Side-chain changes in a minibinder against a slit-like protein

The starting design was a 73-residue minibinder, modelled with two of its strands and an edge strand paired along stretches of a slit-like protein from Saccoglossus kowalevskii. All structures and outcomes described here were computed rather than measured.

Target sequence: MSWQITLFVYVVPILLMNSGTLKGCPSVCSCEDSDGELNVDCSHGGLSEIPSNIPSDTTRLVLEYNDLTTISEHAFIELYGMVYINLGWNGITEISPSAFAGVTSLTELILHSNELTSLPETVFKELPNLKKLNISHNSLTSLPSEIFHNLTDLTTLDLSYNNLQSLNTSLFNGLYNLLVLRLYDNEITLLPSTIFHSYKTNISECSK

Starting design: MRKRERVKGGKFSLRAPIEFRIEEDENGNKKVNIYIESKEPVPDAAIDFLIEIARKIAGEDAEIDVKILRLEE

Backbone model:
Amino acid sequence: MSWQITLFVYVVPILLMNSGTLKGCPSVCSCEDSDGELNVDCSHGGLSEIPSNIPSDTTRLVLEYNDLTTISEHAFIELYGMVYINLGWNGITEISPSAFAGVTSLTELILHSNELTSLPETVFKELPNLKKLNISHNSLTSLPSEIFHNLTDLTTLDLSYNNLQSLNTSLFNGLYNLLVLRLYDNEITLLPSTIFHSYKTNISECSK
Amino acid sequence: MRKRERVKGGKFSLRAPIEFRIEEDENGNKKVNIYIESKEPVPDAAIDFLIEIARKIAGEDAEIDVKILRLEE
């Protein structure tokens, strides 16, 4: 009697974990549909690869705290409604130039706390709606000078905690909607200034 | 507040906490606040570099405030 009830309880939780997700949800993920937004949470899964069966109507994908090392070409292809991707806290060393092909609706991309040393020039070219880009806590030493030029809607760019050594100011051309730029803890080497321009500038210094 | 001392140039590594905050008023005029926290004097070359970034983002007519907090050891 009681072990039959126990078996039903165990079976129901197991089935709910596997079937409590929306149709087509990866078994290693948790899927939740809220007001027409499909959230797919694959965090803390020990994943070495992105699941191949992410539902096509996914709008938010969390892959945080896994063991991903590369993001392949077309890794998110046909996820046209995707607005949020979190790839933070992985071991990513390489991202294909076409990794984000097809996710043209993306507004927020989190790549912080990985092991990136470089990024391809065209990696963000298909993300015209991107508003927030976080690439902090990587090992970037340089960036291609035109890597951000298509991101005209960008409002927040976090490049902090990298090893950026030479940073061309043209990198920021066209980012007219930017509200926050973080450059904390980089190793930018500057040559002596040839021009100091005081036009509409105020410089104040206080001690603490 | 003490008077800013010019720091002679040479190769300089920019390791300080640095943040830009861009504001826009009701008339569309932009202001850039550049916040720097540093234990060391901030060279003029570093400030010029950050101002150049601000001009790329907000335009040549933007008001720029550079606010440096010197941290004691």
């Amino acid at each position: 009697m009681s072990w039959q009830i126990t078996l039903f309880v165990y079976v129901v939780p197991i089935l709910l974990m596997n079937s409590g997700t929306l149709k087509g949800c990866p078994s290693v993920c948790s899927c939740e549909d809220s007001d027409g937004e499909l959230n797919v949470d694959c965090s803390h899964g020990g994943l070495s690869e992105i699941p191949s069966n992410i539902p096509s109507d996914t709008t938010r994908l969390v892959l945080e705290y896994n063991d991903l090392t590369t993001i392949s070409e077309h890794a998110f292809i046909e996820l046209y409604g995707m607005v949020y991707i979190n790839l933070g806290w992985n071991g990513i060393t390489e991202i294909s130039p076409s990794a984000f092909a097809g996710v043209t609706s993306l507004t927020e991309l989190i790549l912080h706390s990985n092991e990136l040393t470089s990024l391809p020039e065209t990696v963000f070219k298909e993300l015209p709606n991107l508003k927030k880009l976080n690439i902090s806590h990587n090992s970037l030493t340089s960036l291609p000078s035109e890597i951000f030029h298509n991101l005209t809607d960008l409002t927040t760019l976090d490049l902090s905690y990298n090893n950026l050594q030479s940073l061309n100011t043209s990198l920021f051309n066209g980012l007219y909607n930017l509200l926050v730029l973080r450059l904390y803890d980089n190793e930018i080497t500057l040559l002596p200034s040839t021009i100091f321009h005081s036009y509409k500038t105020n410089i104040s210094e206080c001690s603490k | 507040m003490r008077k800013r001392e010019r720091v002679k140039g040479g190769k300089f590594s920019l390791r300080a906490p640095i943040e830009f905050r861009i504001e826009e008023d009701e008339n569309g005029n932009k202001k850039v606040n550049i916040y720097i926290e540093s234990k060391e004097p901030v060279p003029d070359a570093a400030i010029d570099f950050l101002i150049e970034i601000a001009r790329k983002i907000a335009g040549e007519d933007a008001e720029i405030d550079v606010k440096i907090l010197r941290l004691e050891e």

With each chain numbered from its first residue, binder strands 1 and 2 ran along target L179 to L190, and strand 4 followed target K200 to K208. The binder's helix lay against target residues including T169, F172 and T201. Each trial was compared with the baseline, the best design up to that point. Changed residues always belong to the binder.

The first trial made K56N in the helix, where the lysine had rested against target T169 and F172. The variant's affinity was estimated to be lower than the baseline's. N56 formed hydrogen bonds with T169 but no longer reached F172, suggesting that the lysine's long aliphatic stem was worth more than the new polar contacts.

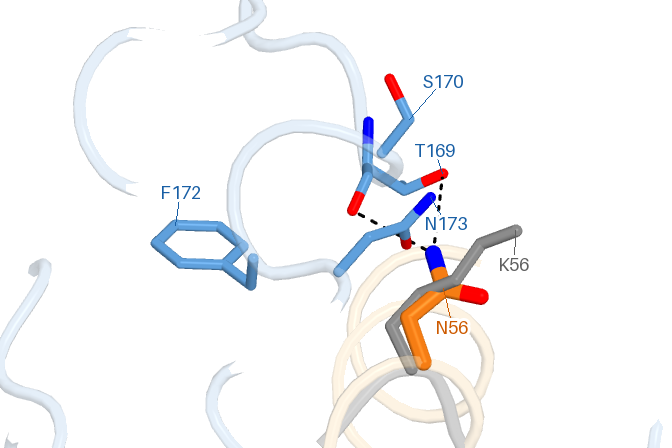
K56N near target T169, S170, F172 and N173, with the old side chain in gray, the new one in orange and target residues in blue. Only one of the repeated predictions is pictured each time, with dashes for its possible hydrogen bonds; only those that persist from model to model count as bonds in the text.

Trial 2 introduced L14R in strand 1. The leucine had lain against target I188 and shared a backbone hydrogen bond with it. The predicted result was a loss of binding. R14 made no stable contact, and the neighboring salt bridge from binder R15 to target E187 disappeared. A charged side chain probably suited this nonpolar spot poorly and unsettled the strand.

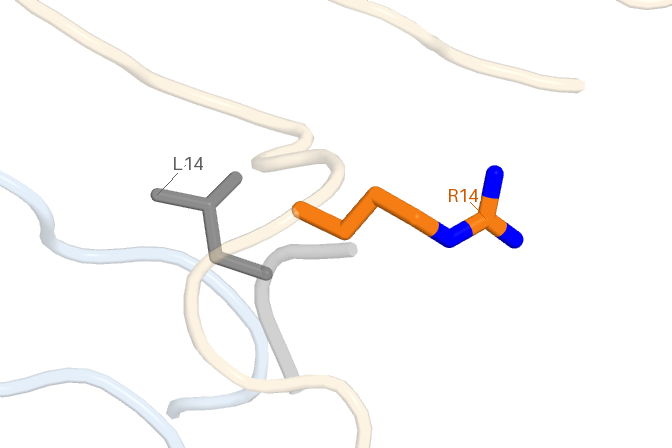
L14R, with the old binder overlaid on the new pose and no target residue near enough to be drawn.

Trial 3 tested F20W in strand 2, where phenylalanine had contacted target L181 and L183 and paired with the L181 backbone. With tryptophan in place, modelled binding fell. W20 lay against L179 and L181, and the backbone bonds from binder residues 18 and 20 were lost. The larger ring appeared to pull the strand out of its pairing.

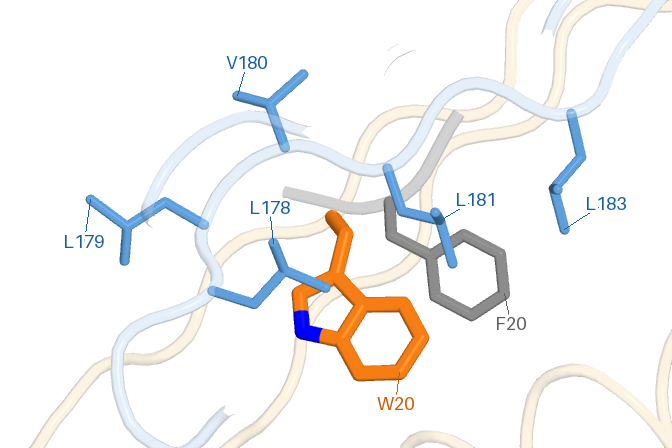
F20W beside target L178, L179, V180, L181 and L183.

Trial 4 made F49L in the helix, replacing a ring that had contacted target L167, T169, I188 and L190. The variant was predicted to bind more tightly, and it became the baseline. L49 retained only L190, and binder L14 lost its side-chain contact with I188. However, binder A16 gained a backbone hydrogen bond to target D185, while binder I18 and I53 reached target L183 and L167, respectively. The smaller side chain may have let its surroundings settle closer.

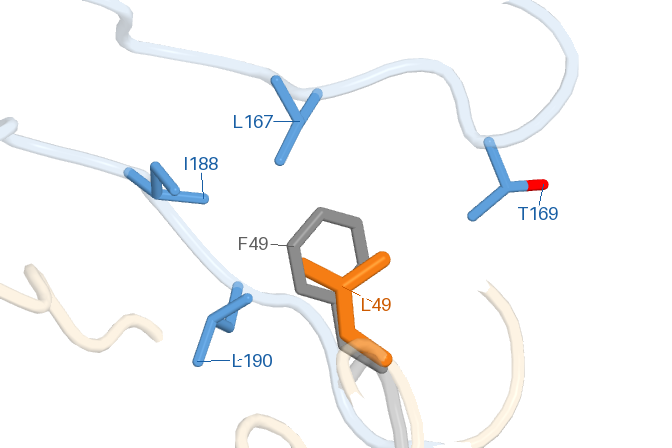
F49L among target L167, T169, I188 and L190.

Trial 5 tried L69N in strand 4, where leucine had rested on target C206 and K208. Binding held steady in the model, and the baseline was retained. N69 only grazed C206. This strand was held largely through its backbone, which may explain why the leucine was dispensable.

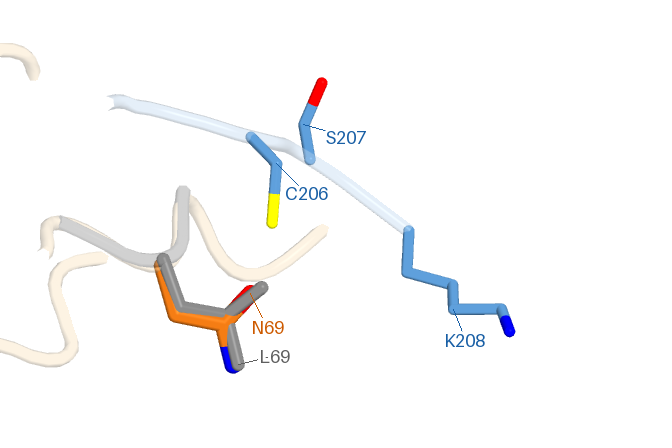
L69N alongside target C206, S207 and K208.

Trial 6 combined two loop changes, G9F and A62E. G9 had no stable target contact, and A62 had only brushed target K200. Binding was expected to decrease sharply. F9 reached target P192, while E62 remained marginal. Binder F12 and L14 lost their backbone bonds to target L190 and I188, and L14 paired with D185 instead. Strand 1 had apparently slipped, perhaps because the loop needed glycine's flexibility, although neither change was tested alone.

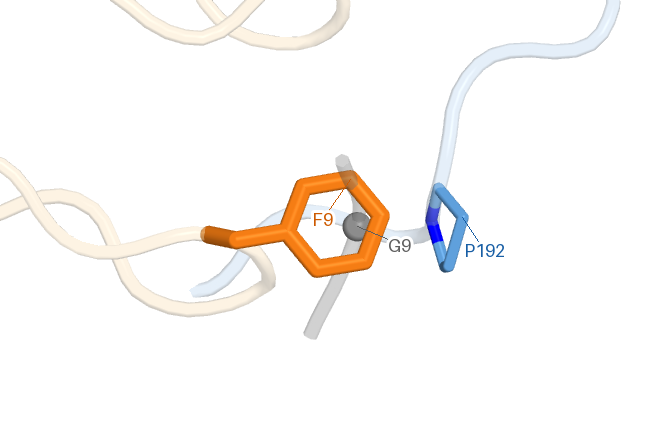
G9F near target P192, with the old binder overlaid on the new pose.

Trial 7 paired L14Q with I51Q. L14 had been bonded to the backbone of target I188, and helix residue I51 had lain against target H197 and T201. Affinity was estimated to be far below the baseline's. Q51 hydrogen-bonded to T201 but lost H197. Q14 had no lasting contact, and binder F12 lost its backbone bond to target L190. The resemblance to L14R suggested that polar residues at position 14 loosened strand 1, though I51Q may have shared the cost.

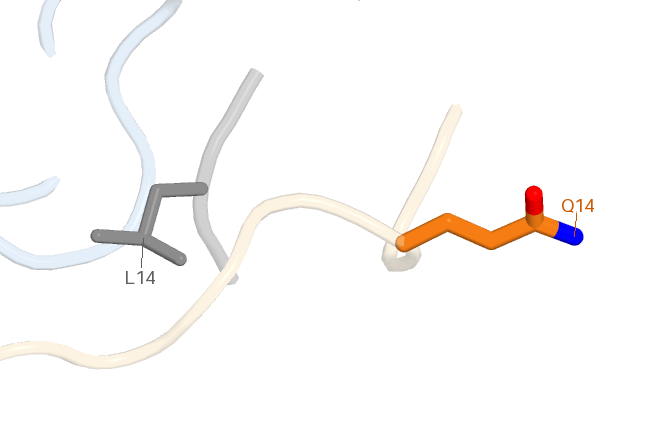
L14Q, with the old binder overlaid on the new pose and no target residue within drawing range.

Trial 8 combined V7L and F12Y. V7, in the N-terminal loop, had no stable contact, while F12 had rested on target L190 and paired with its backbone. The predicted result was an improvement in binding, and both changes were carried forward. Y12 kept the phenylalanine's contacts, and L7 settled onto target L190, L191 and P192. Binder R4 and D44 also reached target F196, and binder R2 reached I203. Added coverage of this hydrophobic surface was a plausible cause, but the credit could not be divided between the changes.

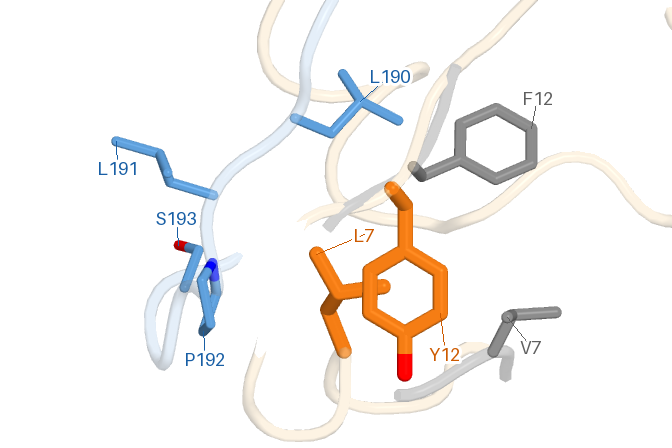
F12Y and V7L beside target L190, L191, P192 and S193.

Trial 9 made F20Q and I64L. F20 had contacted target L181 and L183, and I64, in strand 4, had lain on target T201 with backbone bonds to K200 and N202. With both in place, modelled binding fell steeply. L64 preserved those contacts, whereas Q20 held L181 but lost L183, as tryptophan had. Phenylalanine seemed to suit this pair of leucines in both size and hydrophobicity, although a cost from I64L could not be excluded.

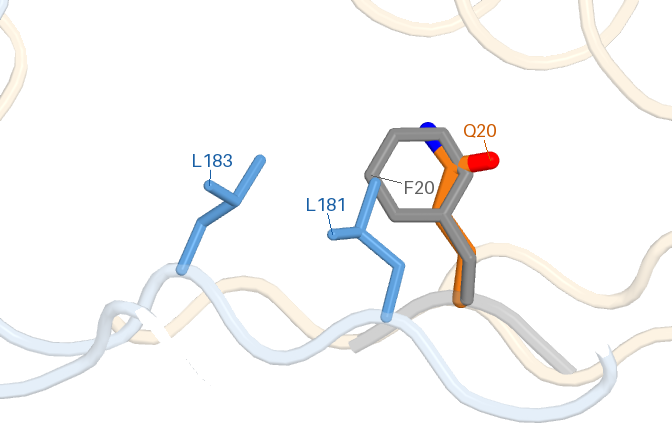
F20Q next to target L181 and L183.

Trial 10 introduced E5K in the N-terminal loop, where glutamate had only skimmed target F196. The variant was predicted to bind about as well as the baseline and was not adopted. K5 made no stable contact, and binder D44 and D48 lost touch with F196. Position 5 probably lay too far out for its charge to matter.

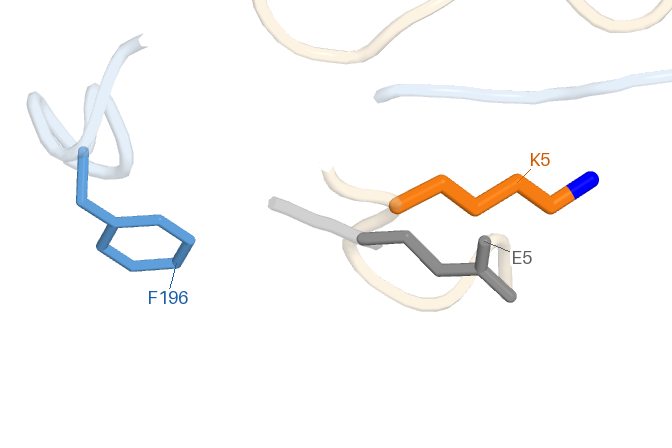
E5K near target F196.

Trial 11 tried R6A in the same loop, removing an arginine that had rested on target T194. Binding again held steady in the model, leaving the baseline unchanged. A6 did not engage the target, so the T194 contact appeared to contribute little.

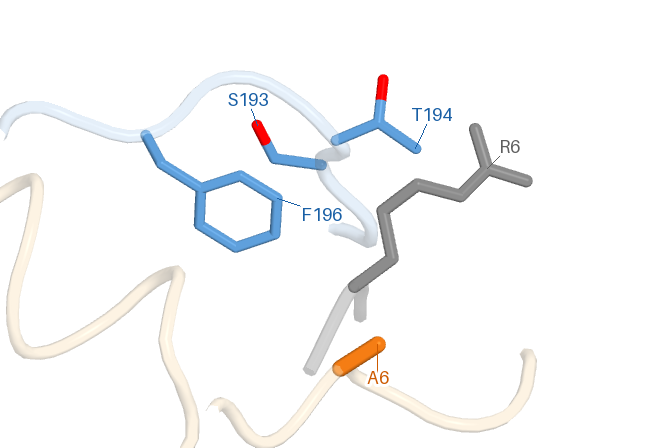
R6A near target S193, T194 and F196.

Trial 12 made A16L in the loop between strands 1 and 2, where alanine had formed a backbone hydrogen bond with target D185. Binding was expected to decrease greatly. L16 lost that bond and only brushed target L183, Y184 and D185. Binder L14 gained nonpolar contacts, but binder I18 left target L183, and binder L7 left L191 and P192. The turn may have had too little room for leucine.

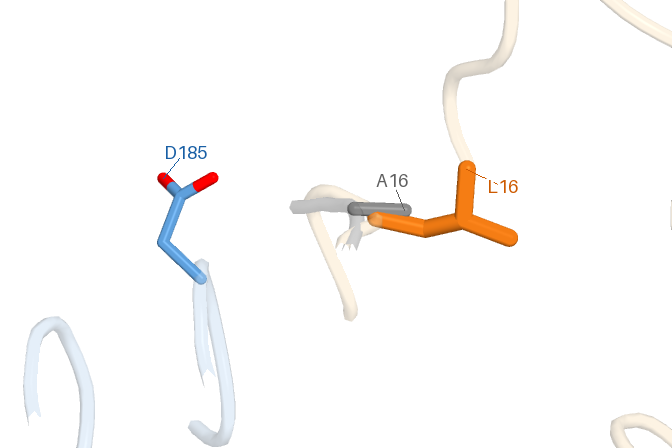
A16L beside target D185.

Trial 13 combined the reversion L49F with L69N. In this baseline, L49 had only lightly touched target L167, T169, I188 and L190, and L69 had rested on target K208. Affinity was estimated to be lower than the baseline's. F49 pressed against those same neighbors, binder A46 lost target L190, and N69 made only glancing contacts. Since L69N alone had been neutral earlier, the ring was the likelier cause, consistent with crowding at position 49.

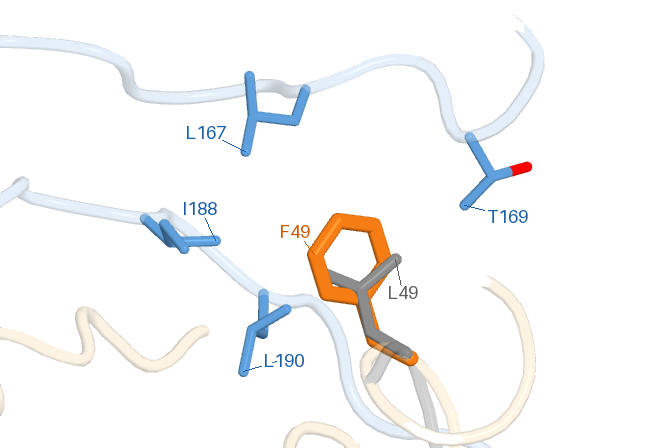
L49F among target L167, T169, I188 and L190.

Trial 14 tested R4L with E19L. Loop residue R4 had lain against target F196 and I203. In strand 2, E19 had contacted target V180, formed a salt bridge with R182 and hydrogen-bonded to Y184. The predicted result was a loss of binding. L4 made no stable contact, L19 kept only a nonpolar contact with Y184, and binder L7 left target L190 and L191. Either the missing polar bonds or the loosened loop could have been responsible.

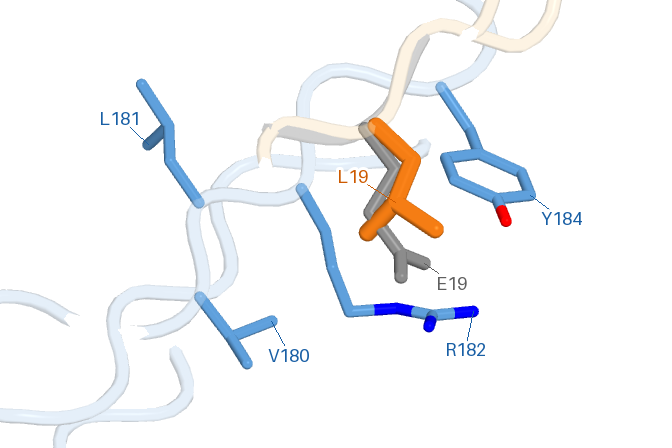
E19L opposite target V180, L181, R182 and Y184.

Trial 15 joined A16L to R55K. A16 had been bonded to the backbone of target D185, and helix residue R55 to that of target Y199. With these changes, modelled binding fell far below the baseline. K55 lost its bond and only grazed target F196. L16 kept the D185 bond this time, so breaking it was probably not the whole explanation for leucine's cost. Because A16L alone had a large effect, the role of R55K remained uncertain.

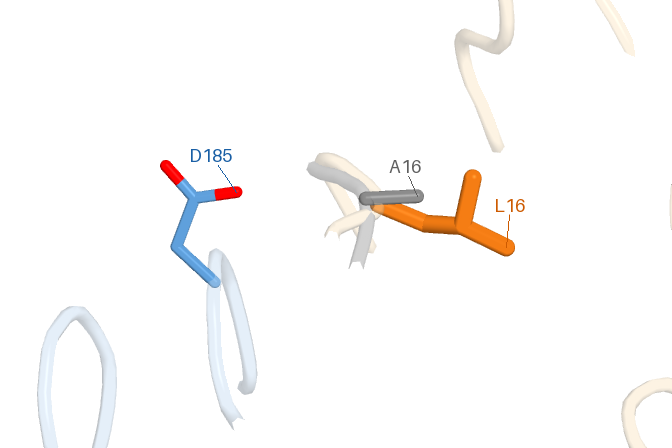
A16L next to target D185.

Trial 16 made two helix changes, A45I and K56A. A45 had brushed target L190 and L191, and K56 had rested on target T169 and F172. The variant was predicted to bind much less tightly. I45 settled on target L190, L191 and P192, while binder L7 lost L190 and L191, suggesting competition for the same surface. A56, like the earlier asparagine, failed to cover F172. Both changes may have contributed.

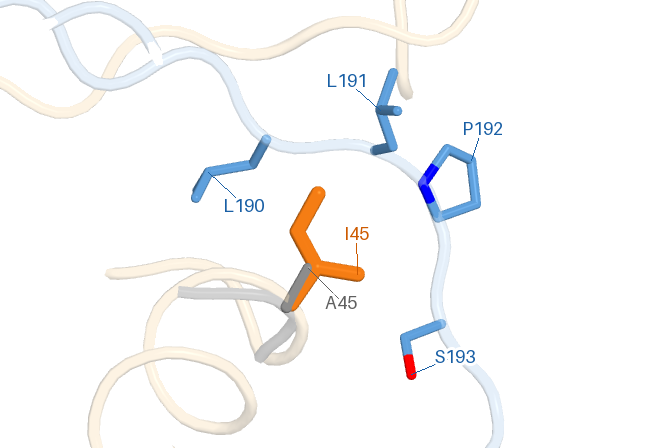
A45I beside target L190, L191, P192 and S193.

Trial 17 tried A16N, again replacing the alanine bonded to the backbone of target D185. Binding dropped sharply in the model. N16 lost the bond and only skimmed target Y184 and D185, and binder I18 lost its side-chain contact with target L183. That polar and nonpolar replacements both fared poorly pointed to size as the constraint.

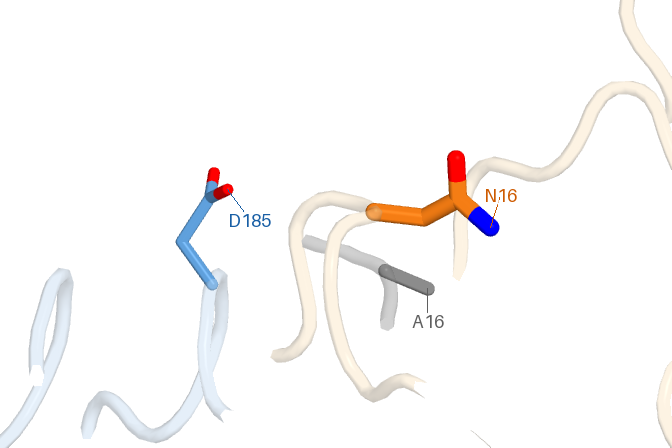
A16N beside target D185.

The best design came from trial 8 and carried V7L, F12Y and F49L. It was predicted to bind far better than the start, and its interface was modelled with confidence.

Final design: MRKRERLKGGKYSLRAPIEFRIEEDENGNKKVNIYIESKEPVPDAAIDLLIEIARKIAGEDAEIDVKILRLEE

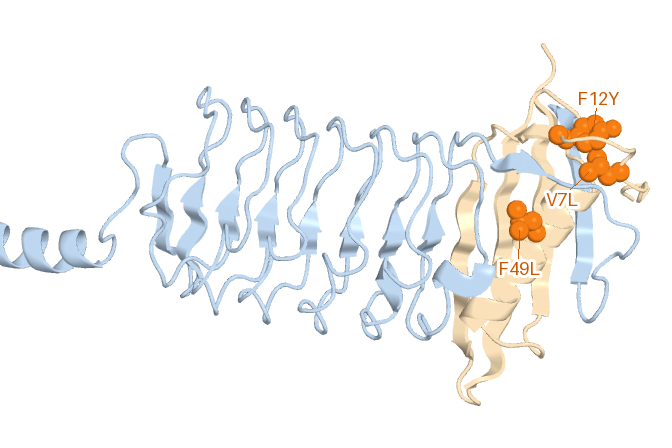
The whole final complex, with the target in pale blue, the binder in pale orange and side chains that differ from the start as orange spheres.

Overall, the predictions favored backbone pairing along target L179 to L190 and K200 to K208, supported by hydrophobic side chains of the right size. On the binder, that meant leucine at 14 beside target I188, alanine at 16 beside target D185, phenylalanine at 20 against target L181 and L183, and leucine rather than phenylalanine at 49. A long side chain at 56 was preferred over target T169 and F172, and L7 together with Y12 suited the surface from target L190 to P192. Changes made only in pairs gave weaker support for keeping G9, a small residue at 45, I51, R4 and the E19 salt bridge to target R182. Binder positions 5, 6 and 69 tolerated the substitutions tried. The predictions disfavored polar residues at 14, tryptophan or probably glutamine at 20, and extra bulk at 16 or 49, even where a larger side chain made more contacts of its own.